# Side-chain replacements in a minibinder for hemagglutinin

The target is hemagglutinin from Pseudomonadota, possibly a single domain of the protein.

Target sequence: MNDTDAVNYAQLKRSVEEANTYTDQKMGEMNSKIKGVENKMSGGIASAMAMAGLPQAYAPGANMTSIAGGTFNGESAVAIGVSMVSESGGWVYKLQGTSNSQGDYSAAIGAGFQW

Starting binder: SIRGFAEFTMKQAKRLARENPGSELIRMALVAMLETLGDSIAEFDPDNLDVAIELYESAIEIRNQ

Computed backbone of the complex, before any changes:
Amino acid sequence: MNDTDAVNYAQLKRSVEEANTYTDQKMGEMNSKIKGVENKMSGGIASAMAMAGLPQAYAPGANMTSIAGGTFNGESAVAIGVSMVSESGGWVYKLQGTSNSQGDYSAAIGAGFQW
Amino acid sequence: SIRGFAEFTMKQAKRLARENPGSELIRMALVAMLETLGDSIAEFDPDNLDVAIELYESAIEIRNQ
């Protein structure tokens, strides 16, 4: 093996190591993006859990203001609700708003008729 | 009525915002609530657009606290 062959082998080895380093860097970047998506989705789930915990007004002519909290996978949320039952008792309306630890907010509105 | 529900909602949102002046979580939940009802009225009950505007104005007031 001459000196030229030794230098070419060293260059090849270095190129392989650089490619491996680049691949490891890109895998790390992908993992960070995946974690960010998981946190955002966990916050959304916490918001939905908080909304599910909100009670509503039940009696004819009644109104209710309510609050609930939710947690999921390290994220948390608060939900606030208002609801109203018509004087006849047939119609129920509710409106919910949430905010979570990811800085996201959401809302829901519903109406129902009972007989 | 939808107008009565909107008025009740705005009254309660303003009260809760006053009672919780340092809570960003509560304030943004209230804003989301008010804006959503305003959007629903503007889309499905445009004869009450004045109420939707009031809902949006209330949301802006709370957001800027």

All structures and effects here are computed, not measured, and come from comparing predicted interfaces.

1. What does Gln12→Gly do in the binder's first helix? Result: It is expected to reduce affinity sharply relative to the starting design, our reference. Gln12 only grazes the target's Thr65 and Val82, yet the variant has no reliable bound pose. Glycine removes the side chain and may also loosen the helix.

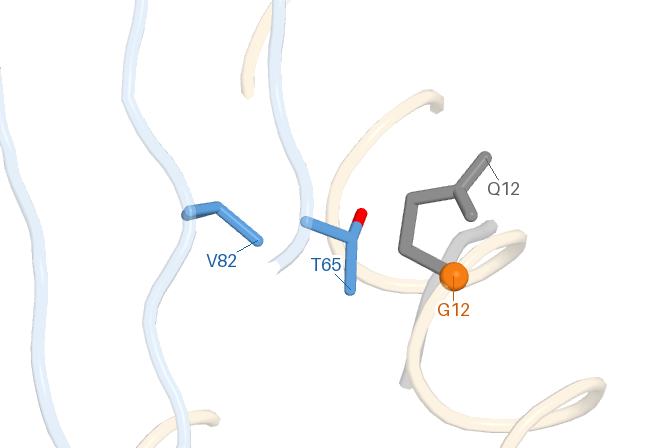
Gln12→Gly near target Thr65 and Val82, with the old side chain gray, the new one orange and target residues blue. Here and below, any dashes link polar atoms that lie close in one sampled model; only those that persist from model to model count as bonds in the text.

2. How does Phe5→Ile fare in the same helix? Result: The replacement is predicted to be deleterious. Phe5 lies across target strand residues Val82, Ser83, Met84, Tyr93, Lys94 and Leu95, while the variant cannot be placed with confidence. A shorter, branched side chain probably covers this patch less well than a flat ring.

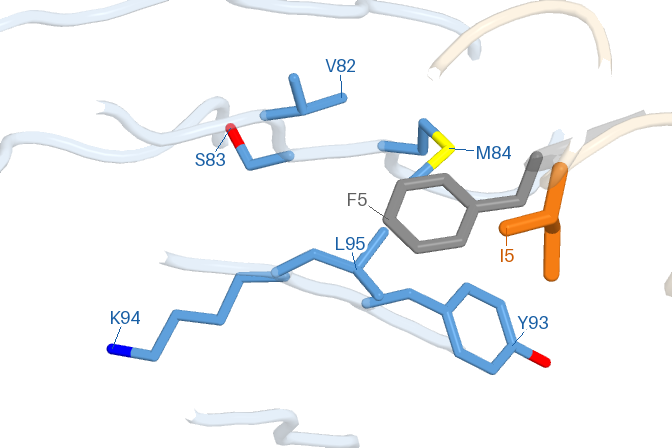
Phe5→Ile beside target Val82, Met84, Tyr93 and Leu95.

3. What about Met33→Ser in the binder's second helix? Result: This is expected to reduce affinity greatly. Met33 rests against target Val82 and Leu95, and with serine the binding position becomes uncertain. A small polar group likely leaves those greasy side chains poorly covered.

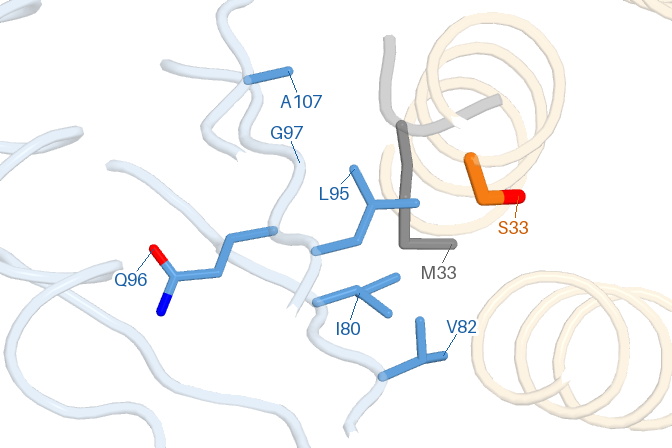
Met33→Ser overlaid on the earlier design's pose, near target Ile80, Val82 and Leu95.

4. What happens with Leu25→Lys, earlier in that helix? Result: The prediction is strongly deleterious. Leu25 meets target Val78, Ser99 and Asn100, but no dependable complex emerges with lysine. A flexible, charged side chain may be hard to accommodate beside the valine.

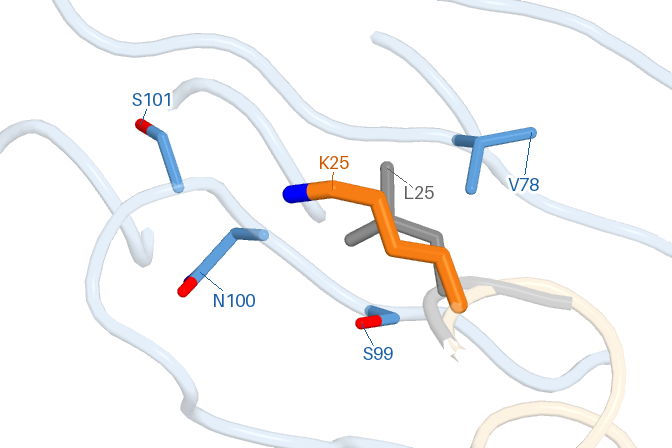
Leu25→Lys near target Val78, Ser99 and Asn100.

5. How does Arg15→Lys/Glu24→Lys/Met33→Ser compare? Result: A large reduction in affinity is expected. In the reference, Arg15 brushes target Thr65 and Glu24 has no stable contact. The variant lacks a trustworthy pose, as with Ser33 alone, so that replacement could account for the outcome by itself.

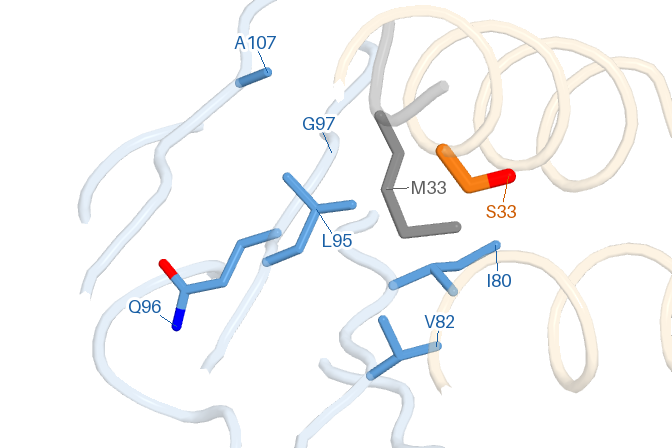
Met33→Ser laid onto the earlier pose, with target Val82, Leu95 and Gln96.

6. What follows from Phe5→Tyr/Ala32→Val/Thr36→Arg? Result: The trio is predicted to be highly deleterious. Besides Phe5's broad patch, it alters Ala32, which sits against target Tyr105 and Ser106, and Thr36, against Leu95 and Ala107. All three side chains grow, so crowding is plausible, but the modelled pose is too uncertain to show it.

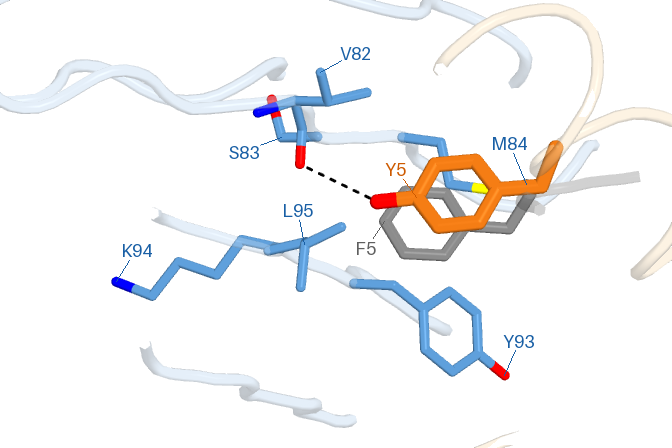
Phe5→Tyr beside target Val82, Met84, Tyr93 and Leu95.

7. What is the effect of Gln12→Glu in the first helix? Result: It is expected to enhance affinity, and this variant becomes the reference. Where glutamine made only glancing contact, glutamate settles against target Thr65 and hydrogen-bonds to it. Its carboxylate is a good acceptor, which likely suits threonine's hydroxyl. Binder Met33 also gains contact with target Ile80 and Gln96.

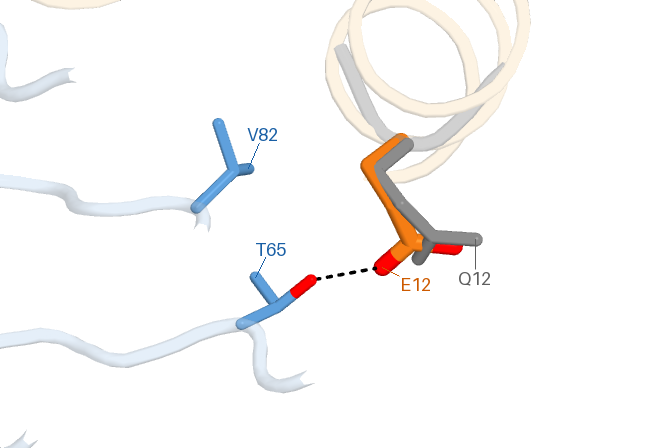
Gln12→Glu with target Thr65 and Val82.

8. With Glu12 in place, how does Phe5→Met/Leu25→Phe do? Result: The pair is expected to reduce affinity substantially. Met5 keeps target Met84, Lys94 and Leu95 and picks up Tyr93, but loses Val82 and Ser83. Phe25 trades target Ser99 for Ser101. Elsewhere in the binder, Thr9 reaches target Leu95 while Ala32 leaves Tyr105 and Ser106. The helices may sit differently, though neither replacement can be singled out.

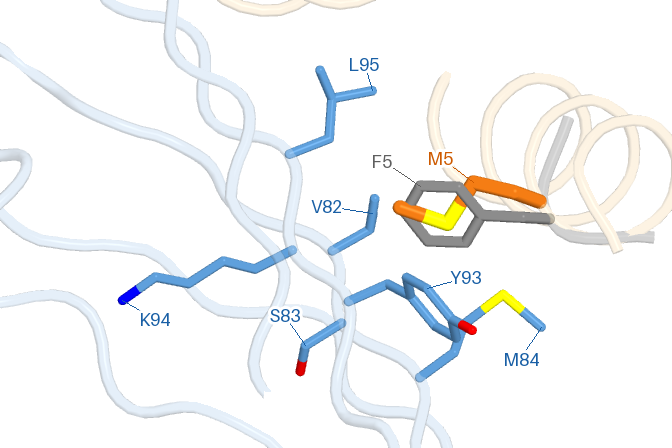
Phe5→Met among target Val82, Ser83, Met84 and Leu95.

9. Where does Arg15→Lys/Met28→Phe lead? Result: This variant is predicted to be deleterious. Lys15 loses arginine's faint contact with target Thr65. In the second helix, Met28 lay against target Tyr105, which Phe28 only skims, and binder Ala32 loses Ser106. A rigid ring may adapt less well than methionine, although the two effects are not separated.

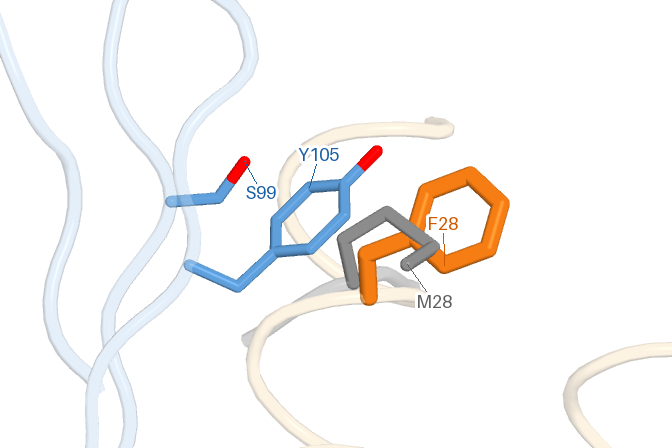
Met28→Phe near target Ser99 and Tyr105.

10. What comes of Glu12→Gln/Ser23→Asn/Asn48→Gln? Result: Together they are expected to reduce affinity. Binder loop positions 23 and 48 make no lasting target contact before or after. Gln12 gives up the hydrogen bond to target Thr65, the likeliest cause given the comparison in variant 7.

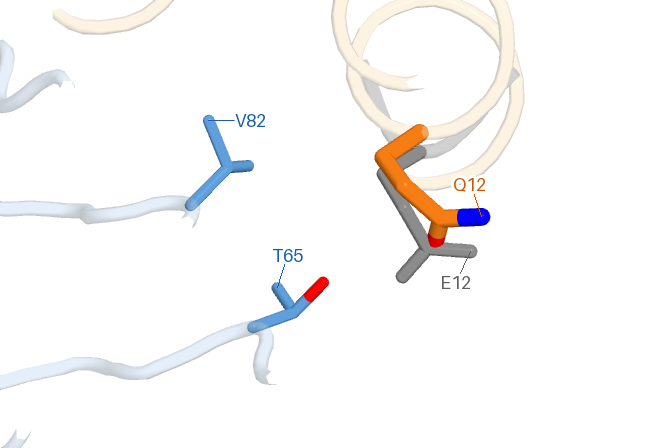
Glu12→Gln near target Thr65 and Val82.

11. What does the loop replacement Asn48→Gln do alone? Result: It is predicted to be neutral and is not kept. Neither amide engages the target, so this replacement probably contributed little to variant 10's outcome.

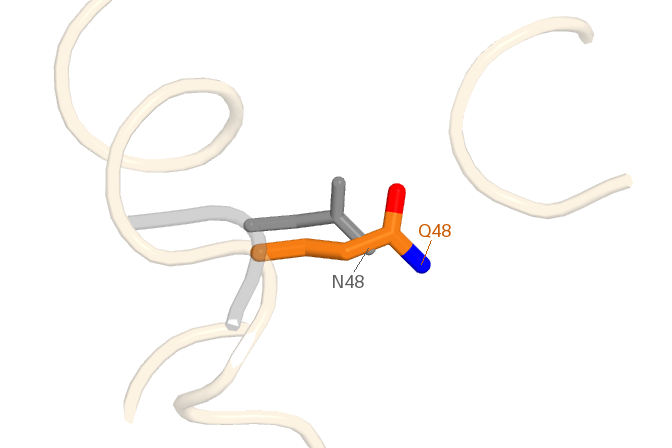
Asn48→Gln, with no target residue close enough to draw.

12. How does Met33→Ser behave in the Glu12 reference? Result: Once again, it is predicted to be severely deleterious. Met33 now spans target Ile80, Val82, Leu95 and Gln96, and serine leaves no convincing pose. The hydrogen bond at position 12 apparently cannot compensate for losing this packing.

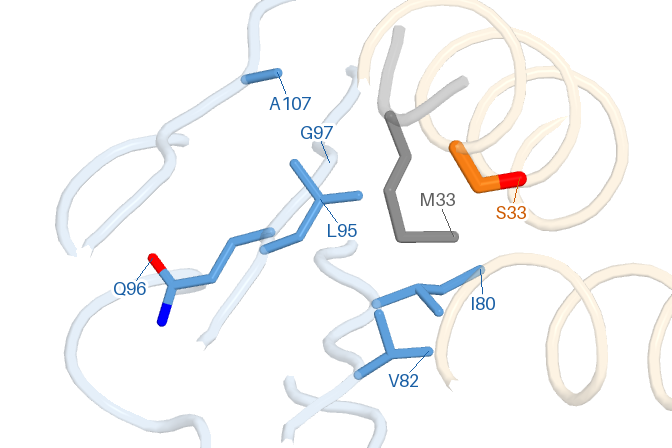
Met33→Ser superimposed on the earlier pose, beside target Ile80, Val82, Leu95 and Gln96.

13. What about Phe8→Val in the first helix? Result: The predicted effect is neutral, and the reference stands. Valine retains target Asn63 and Met84 but drops Met64 and Val82. Binder Thr9 also loses Val82, and Ala32 loses Ser106. The ring's extra contacts seem to count for little here.

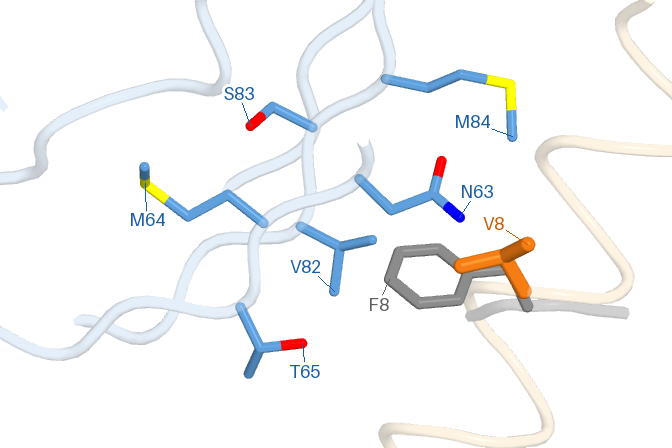
Phe8→Val near target Asn63, Met64, Val82 and Met84.

14. How does Ala29→Val affect the second helix's interface? Result: The replacement is predicted to be beneficial and joins Glu12 in the reference. Alanine reached only target Thr98, whereas valine also meets Ile80, Gly97, Ser99 and Tyr105. Its extra methyl groups probably fill space left above the tiny glycine. Binder Ile2 gains target Tyr93 and Met33 gains Gly97, while Leu25 loses Asn100 and both Ile26 and Leu30 lose Ile80.

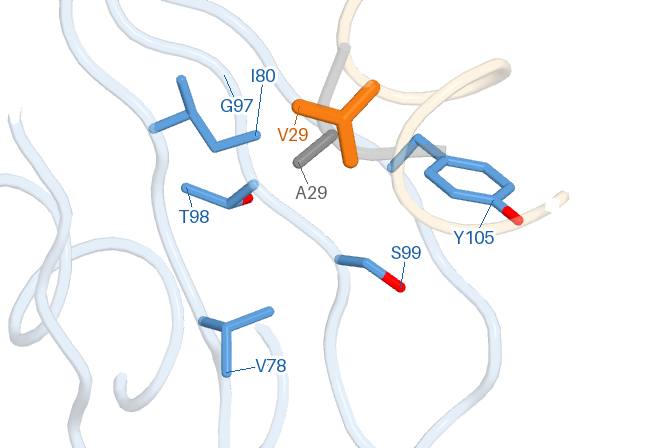
Ala29→Val with target Ile80, Gly97, Thr98, Ser99 and Tyr105.

15. What happens when the reference takes Glu12→Leu? Result: Affinity is expected to be much reduced. Leucine lies against target Thr65 and adds Val82, but cannot form glutamate's hydrogen bond. With glycine and glutamine also trailing glutamate, this site appears to reward a good polar partner over nonpolar bulk.

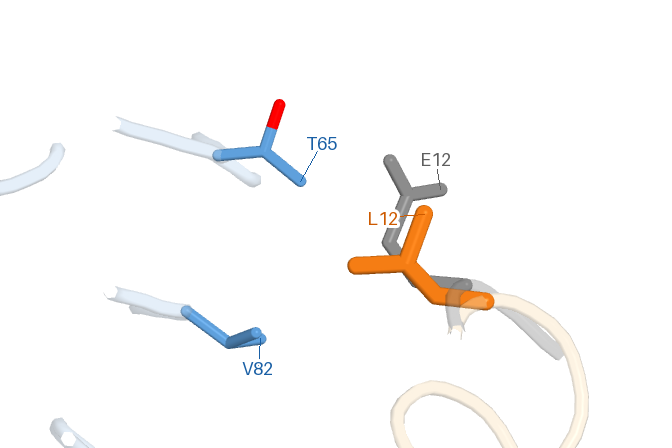
Glu12→Leu beside target Thr65 and Val82.

16. How does Phe5→Tyr perform by itself? Result: It is predicted to be strongly deleterious. Tyrosine stays on much the same patch and even hydrogen-bonds to the backbone of target Val82 and Leu95, while binder Phe8 loses Met84. The contacts do not readily explain so large a penalty. Perhaps burying a hydroxyl costs more than those bonds return.

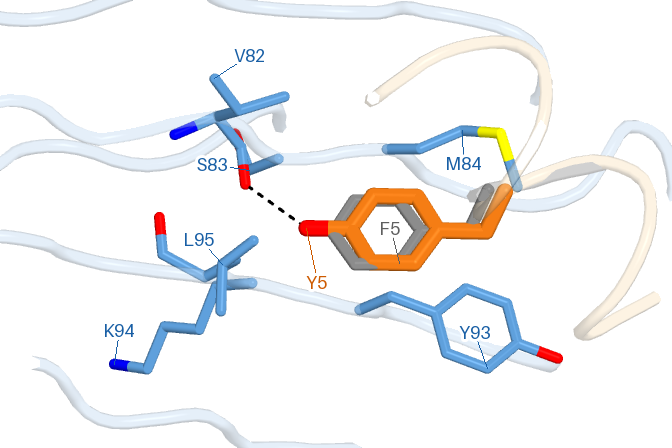
Phe5→Tyr with target Val82, Met84, Tyr93 and Leu95.

17. What does Gly4→Glu/Phe8→Val do in the first helix? Result: The pair is expected to enhance affinity, and both enter the reference. Gly4 hardly reached target Met84, but Glu4 rests against it. Val8 keeps Asn63 while releasing Val82 and Met84, and binder Met33 loses Val82. Since Val8 was neutral in an earlier reference, Glu4 may supply the gain through packing or a steadier helix, though it is not tested alone.

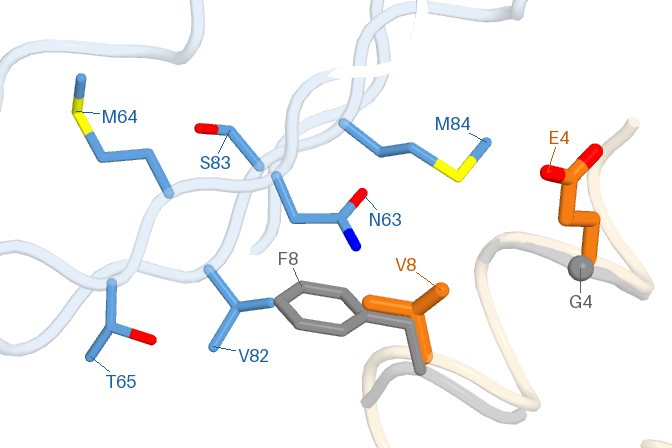
Gly4→Glu/Phe8→Val near target Asn63, Val82 and Met84.

18. How does Leu25→His/Leu37→Phe/Val51→Ala compare? Result: The combination is predicted to be beneficial, and all three are kept. His25 exchanges leucine's contacts with target Val78 and Ser99 for a hydrogen bond to Tyr105. Phe37 offers a larger surface to the same target Leu95 and Ile109 that leucine met. Position 51, in the third helix, has no steady target contact either way. The new bond or the ring could help, but their shares are unknown.

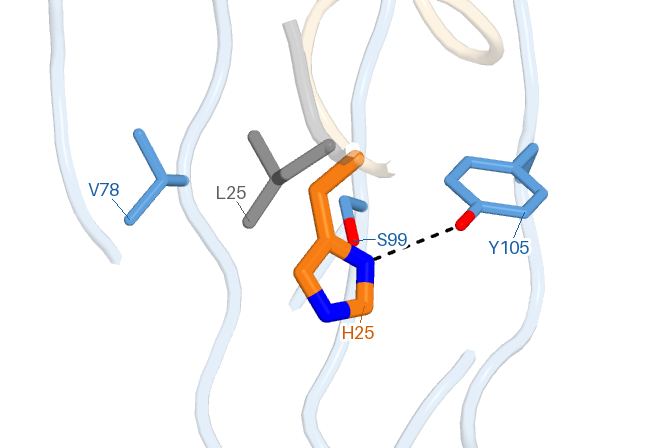
Leu25→His with target Val78, Ser99 and Tyr105.

Variant 18 is the best design overall and is expected to have much higher affinity than the start, with a confidently modelled interface. It carries Gly4→Glu/Phe8→Val/Gln12→Glu/Leu25→His/Ala29→Val/Leu37→Phe/Val51→Ala.

Final binder: SIREFAEVTMKEAKRLARENPGSEHIRMVLVAMLETFGDSIAEFDPDNLDAAIELYESAIEIRNQ

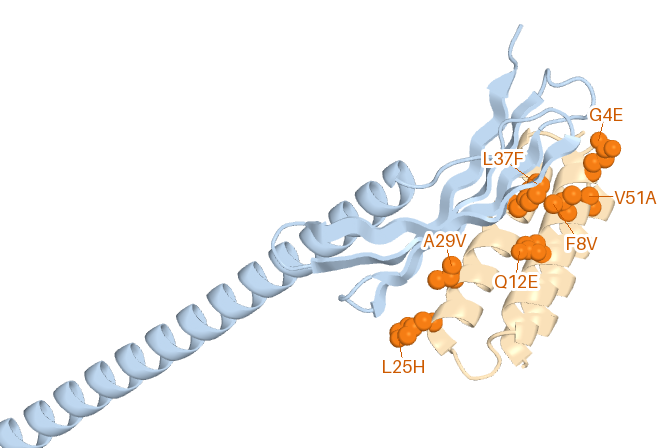
The whole final complex, with the target pale blue, the binder pale orange and side chains that differ from the start as orange spheres.

For this target, the predictions favor two helices laying mostly nonpolar side chains across its strands. Binder position 5 prefers phenylalanine over the patch around target Val82, Met84, Tyr93 and Leu95. Position 29 suits a compact valine near target Gly97, and position 33 a long, nonpolar methionine beside Leu95. At position 12, glutamate is the favored partner for target Thr65.

Support is less direct for binder Glu4 against target Met84, His25 bonding to Tyr105, and Phe37 against Leu95 and Ile109, because each arrives with other replacements. Position 8 tolerates valine, and loop position 48 accepts either amide.

The predictions argue against isoleucine or tyrosine at binder position 5, glycine or leucine at 12, lysine at 25 and serine at 33. Added contacts alone are a poor guide: Tyr5 gains hydrogen bonds and Leu12 gains packing, yet both are expected to reduce affinity sharply.